Editing a minibinder against the effector binding domain of a Clostridium transcription activator

Target, the effector binding domain of a bacterial transcription activator from Clostridium: MIEKNQELHYKNLLSFRGNFTEKDMQKKIKKLYKFITDNNLTITGPKISTTYSLTQATIDLEILIPVDKEFKETEQFKFKPELKLINALKSTHKGNPQGFDNTVIEMEKYIQDKKLIPITSLYSVNVMEVTCVEEIDKFHTDIFIAINPNIF

Starting design, a helical minibinder of 91 residues: NSSSSSSKILSFISSKLKKLIKSKKLTDEEFFELFKIPEEIKENAKELTDEAIDEIFELVREVLKKHYGKNSFQITLNFFFFLMGILRNII

In silico complex, binder last:
């Protein structure tokens, strides 16, 4: 189900943006978790990701992780005070991640059919409650795309 | 060869993922069983090693390749984040 006029809003984010390949994803994720550990950061919210562009071999990807405090930035790891999308479409994928592509396809079809104009890339939000090991049904991935409100 | 809590958590997750690789069909119930970590293992958890992270990620790729046929970068990333989120909440 696609919900309209939704908001995505998080504060105090660790941002890691770069050009990822299939081969270097593991290395970059390990570097991300090492940075979190080395700076004594606590993850306070869902892991958020967005793809800005694709080539045949690389993905311009940003990973955004809400954290408990500010930290000293590096070239790769930036502090973002806020992520806020308004007037967004939202859809939720529940269950194992393999069905996620269908959720994206349905959103893309909705945008096309309604002739909407996206103003952001797709944001994927891995919503995992802090203690979600006890409540399996709370594992879900939300997708958000902000829409130009002046569509007529 | 390690008897640390991190090694026990890795062994548990690896066993579950390997079972999914052998399964004919990945159901939601089978996927969610990954997140039912015994309490005794949780209380003895230590930080994950680089080797443990590499093994988890490789097993995730095998699960997705077996059941999806074609790895999506985003699906693989989402799967990895779910697992790592569970492990870090324990630690």
């Amino acid at each position: 189900m696609i919900e309209k006029n939704q908001e995505l809003h998080y504060k105090n984010l660790l941002s890691f943006r770069g050009n990822f390949t299939e081969k270097d994803m593991q290395k970059k994720i390990k570097k991300l978790y090492k940075f979190i550990t080395d700076n004594n950061l606590t993850i306070t919210g869902p892991k958020i990701s967005t793809t800005y562009s694709l080539t045949q071999a690389t993905i311009d990807l940003e990973i955004l992780i809400p954290v408990d405090k500010e930290f000293k930035e590096t070239e790769q790891f930036k502090f973002k005070p806020e992520l806020k999308l308004i007037n967004a479409l939202k859809s939720t994928h529940k269950g194992n991640p393999q069905g996620f592509d269908n959720t994206v396809i349905e959103m893309e079809k909705y945008i096309q059919d309604k002739k909407l104009i996206p103003i952001t890339s797709l944001y994927s939000v891995n919503v995992m409650e802090v203690t979600c090991v006890e409540e399996i049904d709370k594992f879900h991935t939300d997708i958000f795309i902000a829409i130009n409100p002046n569509i007529f | 060869n390690s008897s640390s809590s991190s090694s026990k958590i890795l062994s548990f997750i690896s066993s579950k993922l390997k079972k999914l690789i052998k399964s004919k069909k990945l159901t939601d119930e089978e996927f969610f069983e990954l997140f039912k970590i015994p309490e005794e293992i949780k209380e003895n958890a230590k930080e994950l090693t680089d080797e443990a992270i590499d093994e988890i990620f490789e097993l995730v790729r095998e699960v997705l390749k077996k059941h999806y046929g074609k790895n999506s970068f985003q699906i693989t990333l989402n799967f990895f984040f779910f697992l790592m989120g569970i492990l870090r909440n324990i630690i």

In the starting complex, binder helix 4 lies against a largely hydrophobic target surface that includes Met25, Ile29, Tyr33, Ile63 and Met128. Binder helix 3 faces the target's polar Glu22, Gln26 and Lys30, while helix 2 meets the target loop around Asn96 and Pro97, together with Ile136 and Phe139. All structures and changes in binding described here are predicted; none is measured. Each round is compared with the baseline, the best design up to that point.

1. Leu26Phe/Phe32Asp leaves predicted binding about the same, and the baseline stands. Binder Leu26, in a loop, rests on target Asn96 and Gln98; phenylalanine keeps only Asn96, adding a backbone hydrogen bond. In helix 2, Asp32 gives up the packing of Phe32 on target Gly95, Ile136 and Phe139. Either that aromatic contact contributes little, or gains elsewhere offset it, such as a new hydrogen bond from binder Tyr68 to target Asn96.

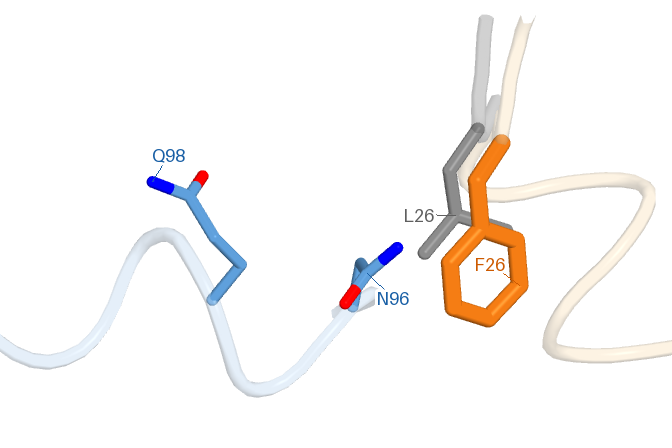
Leu26Phe beside target Asn96 and Gln98, with the old side chain gray, the new one orange and target residues blue. Dashes in these pictures mark polar contacts in a single prediction; only those that persist from model to model count as bonds in the text.

2. Asp50Glu/Arg61Tyr, both in helix 3, gives a predicted loss and is dropped. Binder Asp50 packs against target Lys30, which the longer glutamate only grazes, and binder Ile53 also loses contact with that lysine. Arg61 hydrogen-bonds to the backbone of target Glu22. Tyrosine still bonds to that residue and packs on it, but removes a positive charge beside an acid. Either change could account for the loss.

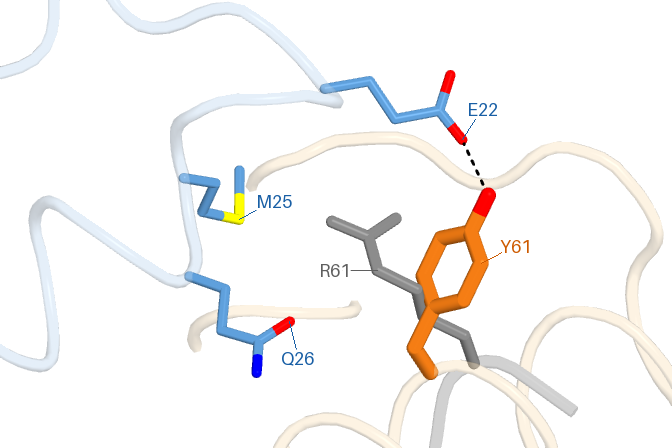
Arg61Tyr with target Glu22, Met25 and Gln26.

3. With Phe31Tyr/Leu64Phe the modelled interface improves, and the variant becomes the baseline. Binder Phe31 covers target Gly95, Asn96 and Pro97, whereas tyrosine, in a shifted pose, rests on Pro97 alone. Position 64, in helix 3, has no lasting target contact before or after. The local contacts do not explain the gain, which may come from the repositioning: binder Asn71 now hydrogen-bonds to target Asp101, and binder Arg61 packs on target Glu22.

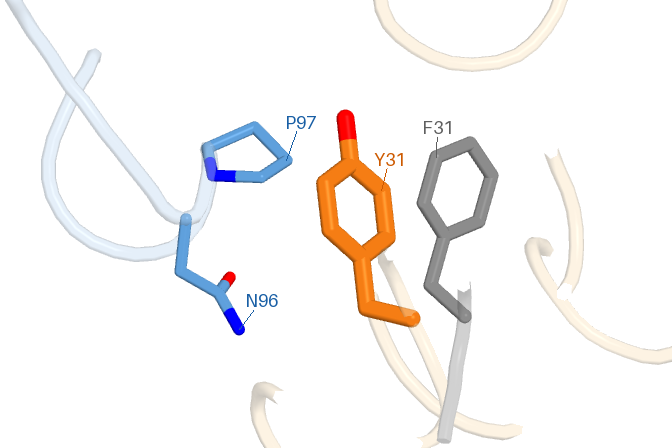
Phe31Tyr near target Asn96 and Pro97, with the old binder laid onto the new pose.

4. Phe57Asn/Lys65His, in helix 3, produces a large predicted loss and is discarded. The pose moves again. Asparagine still touches target Gln26, but offers much less nonpolar surface than the ring it replaces. Binder Lys65 forms a salt bridge with target Glu22, which the shorter, mostly neutral histidine exchanges for a hydrogen bond and packing. Reduced burial and the lost charge pair are both plausible causes.

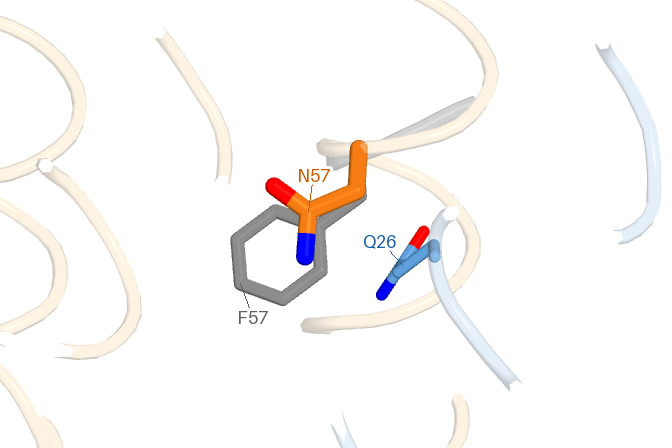
Phe57Asn next to target Gln26.

5. Asp28His/Leu77Val is a far poorer predicted binder, so the baseline is retained. In helix 2, Asp28 hydrogen-bonds to target Asn96; histidine merely packs against Gly95 and Asn96. In helix 4, Leu77 spans target Met25 and Ile29, while valine reaches only Met25. Binder Phe81 also loses target Ile63. A shorter, beta-branched side chain probably fills this hydrophobic surface less well, although the missing hydrogen bond may matter as much.

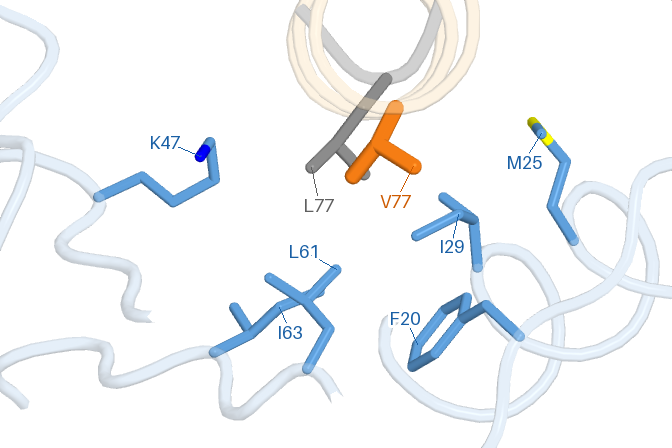
Leu77Val among target Phe20, Met25, Ile29, Lys47, Leu61 and Ile63.

6. For Phe35Leu/Phe73Leu the predicted effect is roughly neutral, and neither edit is kept. Binder position 35, in helix 2, trades target Ile136 for Phe139. Phe73, in helix 4, sits among target Phe20, Met25, Ile59 and Leu61; leucine keeps Met25 and Ile59 but otherwise leans toward Glu22 and Thr58. Binder Leu77 picks up the vacated Phe20, which may help compensate for the smaller side chain.

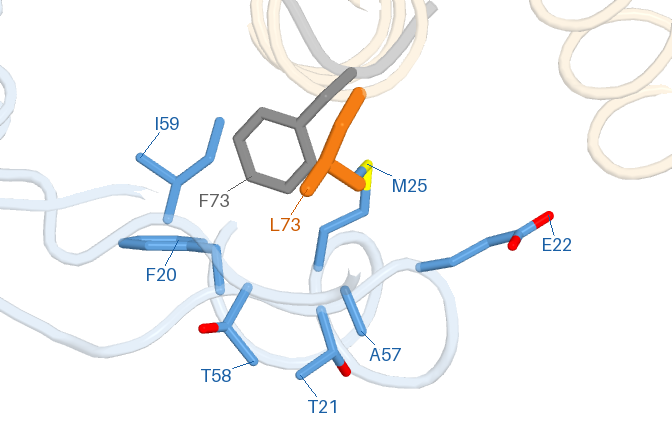
Phe73Leu with target Phe20, Thr21, Glu22, Met25, Ala57, Thr58 and Ile59.

7. Under Phe82Leu/Arg88Lys, both in helix 4, predicted binding is weaker, and the pair is set aside. Binder Phe82 packs on target Met128, Val130 and Ile136, whereas leucine scarcely reaches Met128. Arg88 lies against target Tyr33, but lysine leaves the ring and only brushes Thr37. Since the charge is conserved, any cost at position 88 probably reflects the loss of arginine's flat guanidinium group, which suits an aromatic partner.

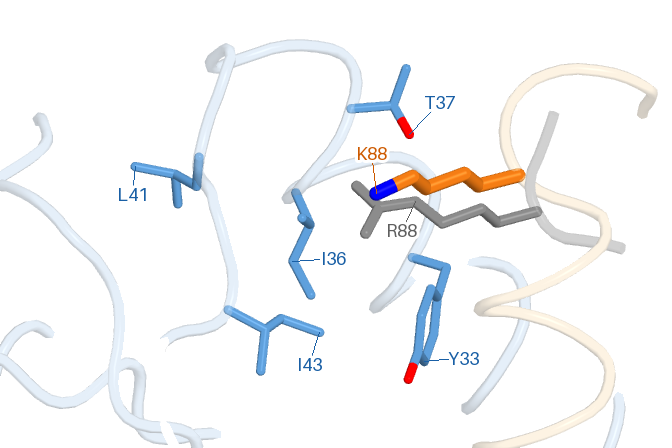
Arg88Lys with target Tyr33, Ile36, Thr37, Leu41 and Ile43.

8. Glu39Asp/Gly85Asp brings a predicted gain and is carried forward. Binder Glu39, in helix 2, lies near the like-charged target Glu134; the shorter aspartate makes no persistent target contact, presumably easing repulsion. In helix 4, Gly85 hardly touches target Tyr33. Aspartate packs on that ring, hydrogen-bonds to it and forms a salt bridge with target Lys47. Binder Gln74 also regains a hydrogen bond to target Ser49. Both edits make chemical sense, and their shares cannot be separated.

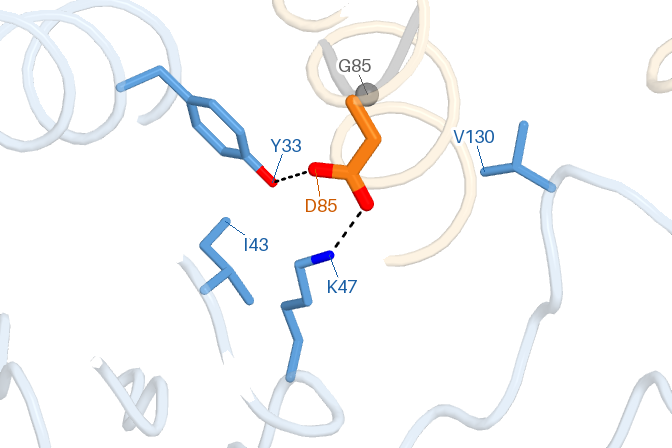
Gly85Asp with target Tyr33, Ile43, Lys47 and Val130.

9. Phe32Lys/Phe82Tyr yields a better predicted binder, which becomes the baseline. Binder Lys32 keeps the packing on target Ile136 but releases Gly95. Tyr82 stays on target Met128 while leaving Val130 and Val133. Thinner packing does not explain a gain, though binder Asn78 acquires a backbone hydrogen bond to target Asn126. Together with rounds 1 and 7, this suggests that position 32 needs no ring, whereas position 82 may benefit from one.

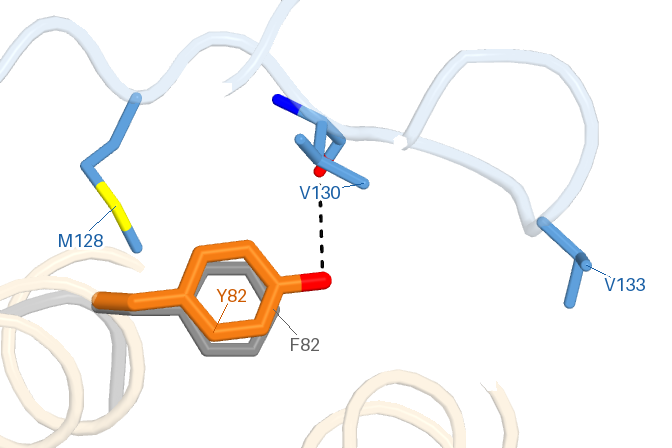
Phe82Tyr beside target Met128, Val130 and Val133.

10. With Phe57Tyr/Glu58Asp the modelled interface deteriorates, and the baseline is unchanged. Binder Tyr57 keeps target Gln26 and adds Lys30, while position 58 only skims Gln26 with either acid. These helix 3 contacts give no clear reason for the loss, but the backbone hydrogen bond between binder Asn78 and target Asn126 disappears. Both replacements of Phe57, here and in round 4, are more polar, so a nonpolar ring may be preferred, though neither is tested alone.

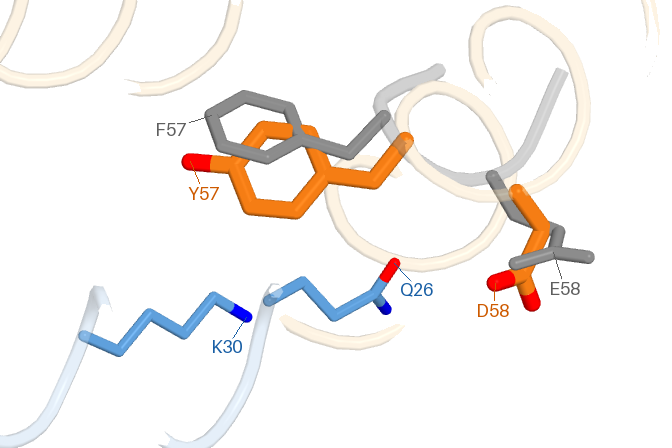
Phe57Tyr/Glu58Asp facing target Gln26 and Lys30.

11. The predicted effect of Met84Ile/Arg88Ala, in helix 4, is negative, and the edits are not kept. Binder Met84 lies across target Lys30 and Tyr33; isoleucine keeps Tyr33 but exchanges Lys30 for Ile29. Alanine at position 88 has no steady hold on the target. As in round 7, losing the arginine contact with Tyr33 accompanies a predicted loss, which supports a role for it without isolating one.

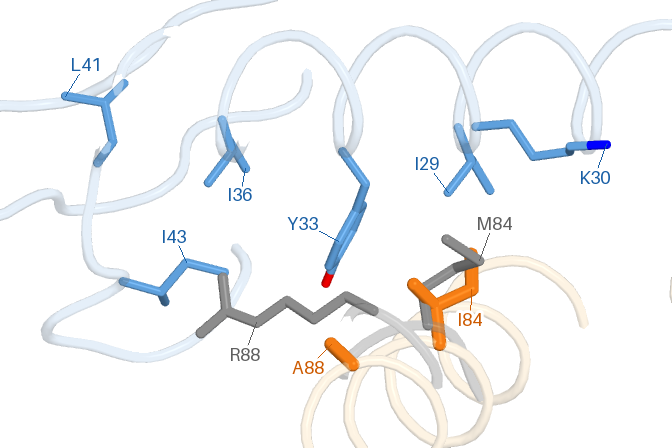
Met84Ile/Arg88Ala with target Ile29, Lys30, Tyr33, Ile36, Leu41 and Ile43.

12. Tyr31Phe/Gln74Arg results in weaker predicted binding and is dropped. In the baseline, binder Tyr31 touches target Asn96, Pro97 and Ile136; without the hydroxyl, the ring loses Ile136. Gln74, in helix 4, hydrogen-bonds to target Ser49, whereas the longer, charged arginine packs on Phe100 instead. The backbone bond from binder Asn78 to target Asn126 is again lost. The cost could lie in the ring's shorter reach, the missing hydrogen bonds, or both.

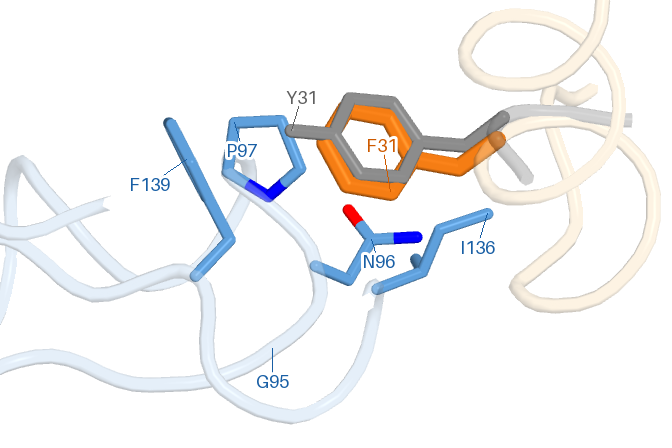
Tyr31Phe with target Gly95, Asn96, Pro97, Ile136 and Phe139.

13. Leu26Ser/Lys36Met makes predicted binding much weaker, and the baseline stays. Leucine and serine at binder position 26 both make only glancing contact with target Asn96 and Gln98. In helix 2, Lys36 packs on target Val133, while methionine just brushes Val133 and Ile136. Binder Arg61 also loses its salt bridge to target Glu22. These changes hardly explain so large an effect. Since phenylalanine is tolerated in round 1, a bulky residue at 26 might support the binder's own fold.

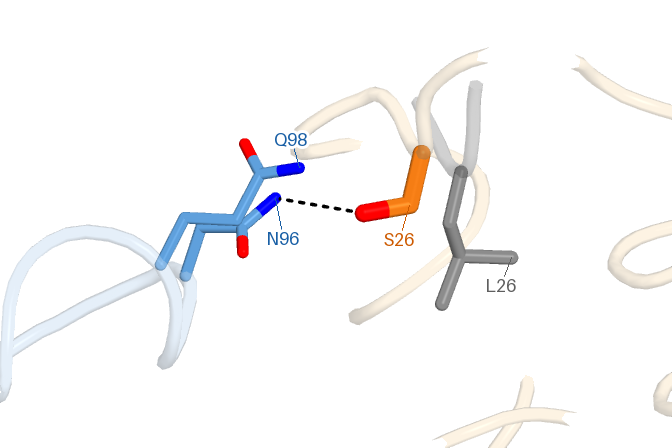
Leu26Ser near target Asn96 and Gln98.

14. Tyr31Phe/Phe73Leu gives a large predicted loss and is discarded. Binder Phe31 again lacks the contact with target Ile136. Leu73 keeps target Met25 and Ile59 and gains Glu22, but leaves Phe20 and Leu61, and binder Asp85 stops packing on target Tyr33. Leu73 is tolerated in round 6, on an earlier baseline with another partner edit, so any cost appears to depend on context. Here binder Leu77 does not pick up the vacated Phe20.

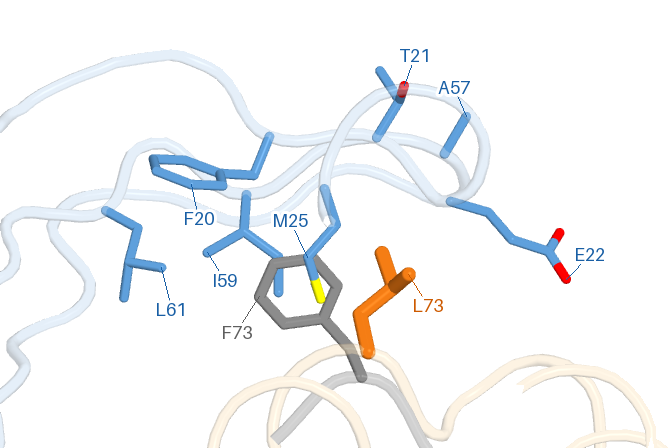
Phe73Leu with target Phe20, Thr21, Glu22, Met25, Ala57, Ile59 and Leu61.

15. Ser72Met/Phe81Lys, in helix 4, is a much poorer predicted binder and is not kept. The variant cannot be placed reliably on the target, so its contacts are unknown. In the baseline, binder Ser72 is only marginally in touch with target Glu22, whereas Phe81 nestles among target Ile29, Tyr33, Lys47 and Ile63. A lysine there would put a charge in a largely hydrophobic pocket beside another lysine, making it the likelier cause, though the methionine may contribute.

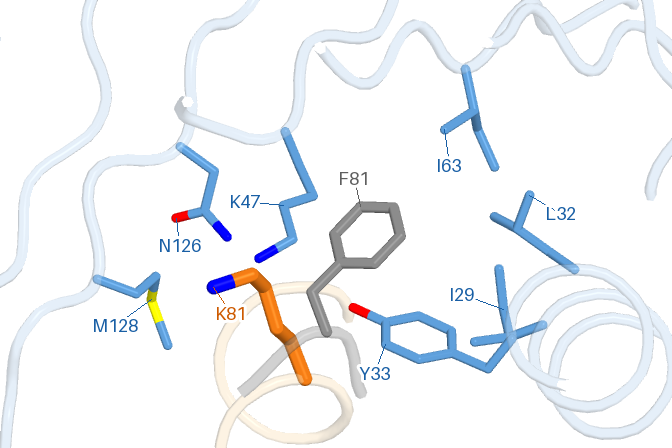
Phe81Lys laid onto the earlier design's pose, with target Ile29, Leu32, Tyr33, Lys47, Ile63, Asn126 and Met128.

The best design comes from round 9 and carries Phe31Tyr/Phe32Lys/Glu39Asp/Leu64Phe/Phe82Tyr/Gly85Asp. It is a far better predicted binder than the starting design, and its interface is modelled with confidence.

Final design: NSSSSSSKILSFISSKLKKLIKSKKLTDEEYKELFKIPDEIKENAKELTDEAIDEIFELVREVFKKHYGKNSFQITLNFFFYLMDILRNII

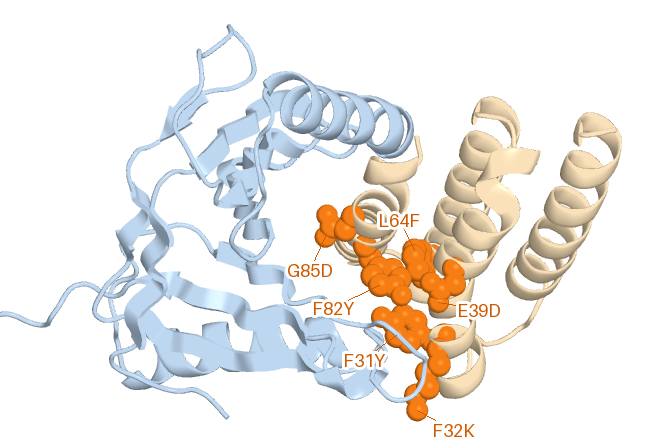
The whole final complex, with the target pale blue, the binder pale orange and side chains that differ from the start as orange spheres.

Because every round pairs edits, preferences at single positions remain inferences. The predictions favor a hydrophobic core on binder helix 4: Phe81 against target Ile29, Tyr33 and Ile63, Leu77 across Met25 and Ile29, and Phe73 toward Phe20 and Leu61, with a ring at position 82 on Met128. Around target Tyr33 they favor binder Met84, Arg88 and an aspartate at 85 that also pairs with target Lys47.

At the rim, the predictions favor positive side chains at binder positions 61 and 65 facing target Glu22, Phe57 on target Gln26, and Tyr31 over target Pro97. Hydrogen-bonding partners at binder positions 28 and 74 serve target Asn96 and Ser49, while position 32 accepts a charged residue. They disfavor a positive charge at 81, smaller side chains at 77, 82 and 88, more polar replacements for Phe57, losing Leu26 and Lys36 together, and a long acidic side chain near target Glu134.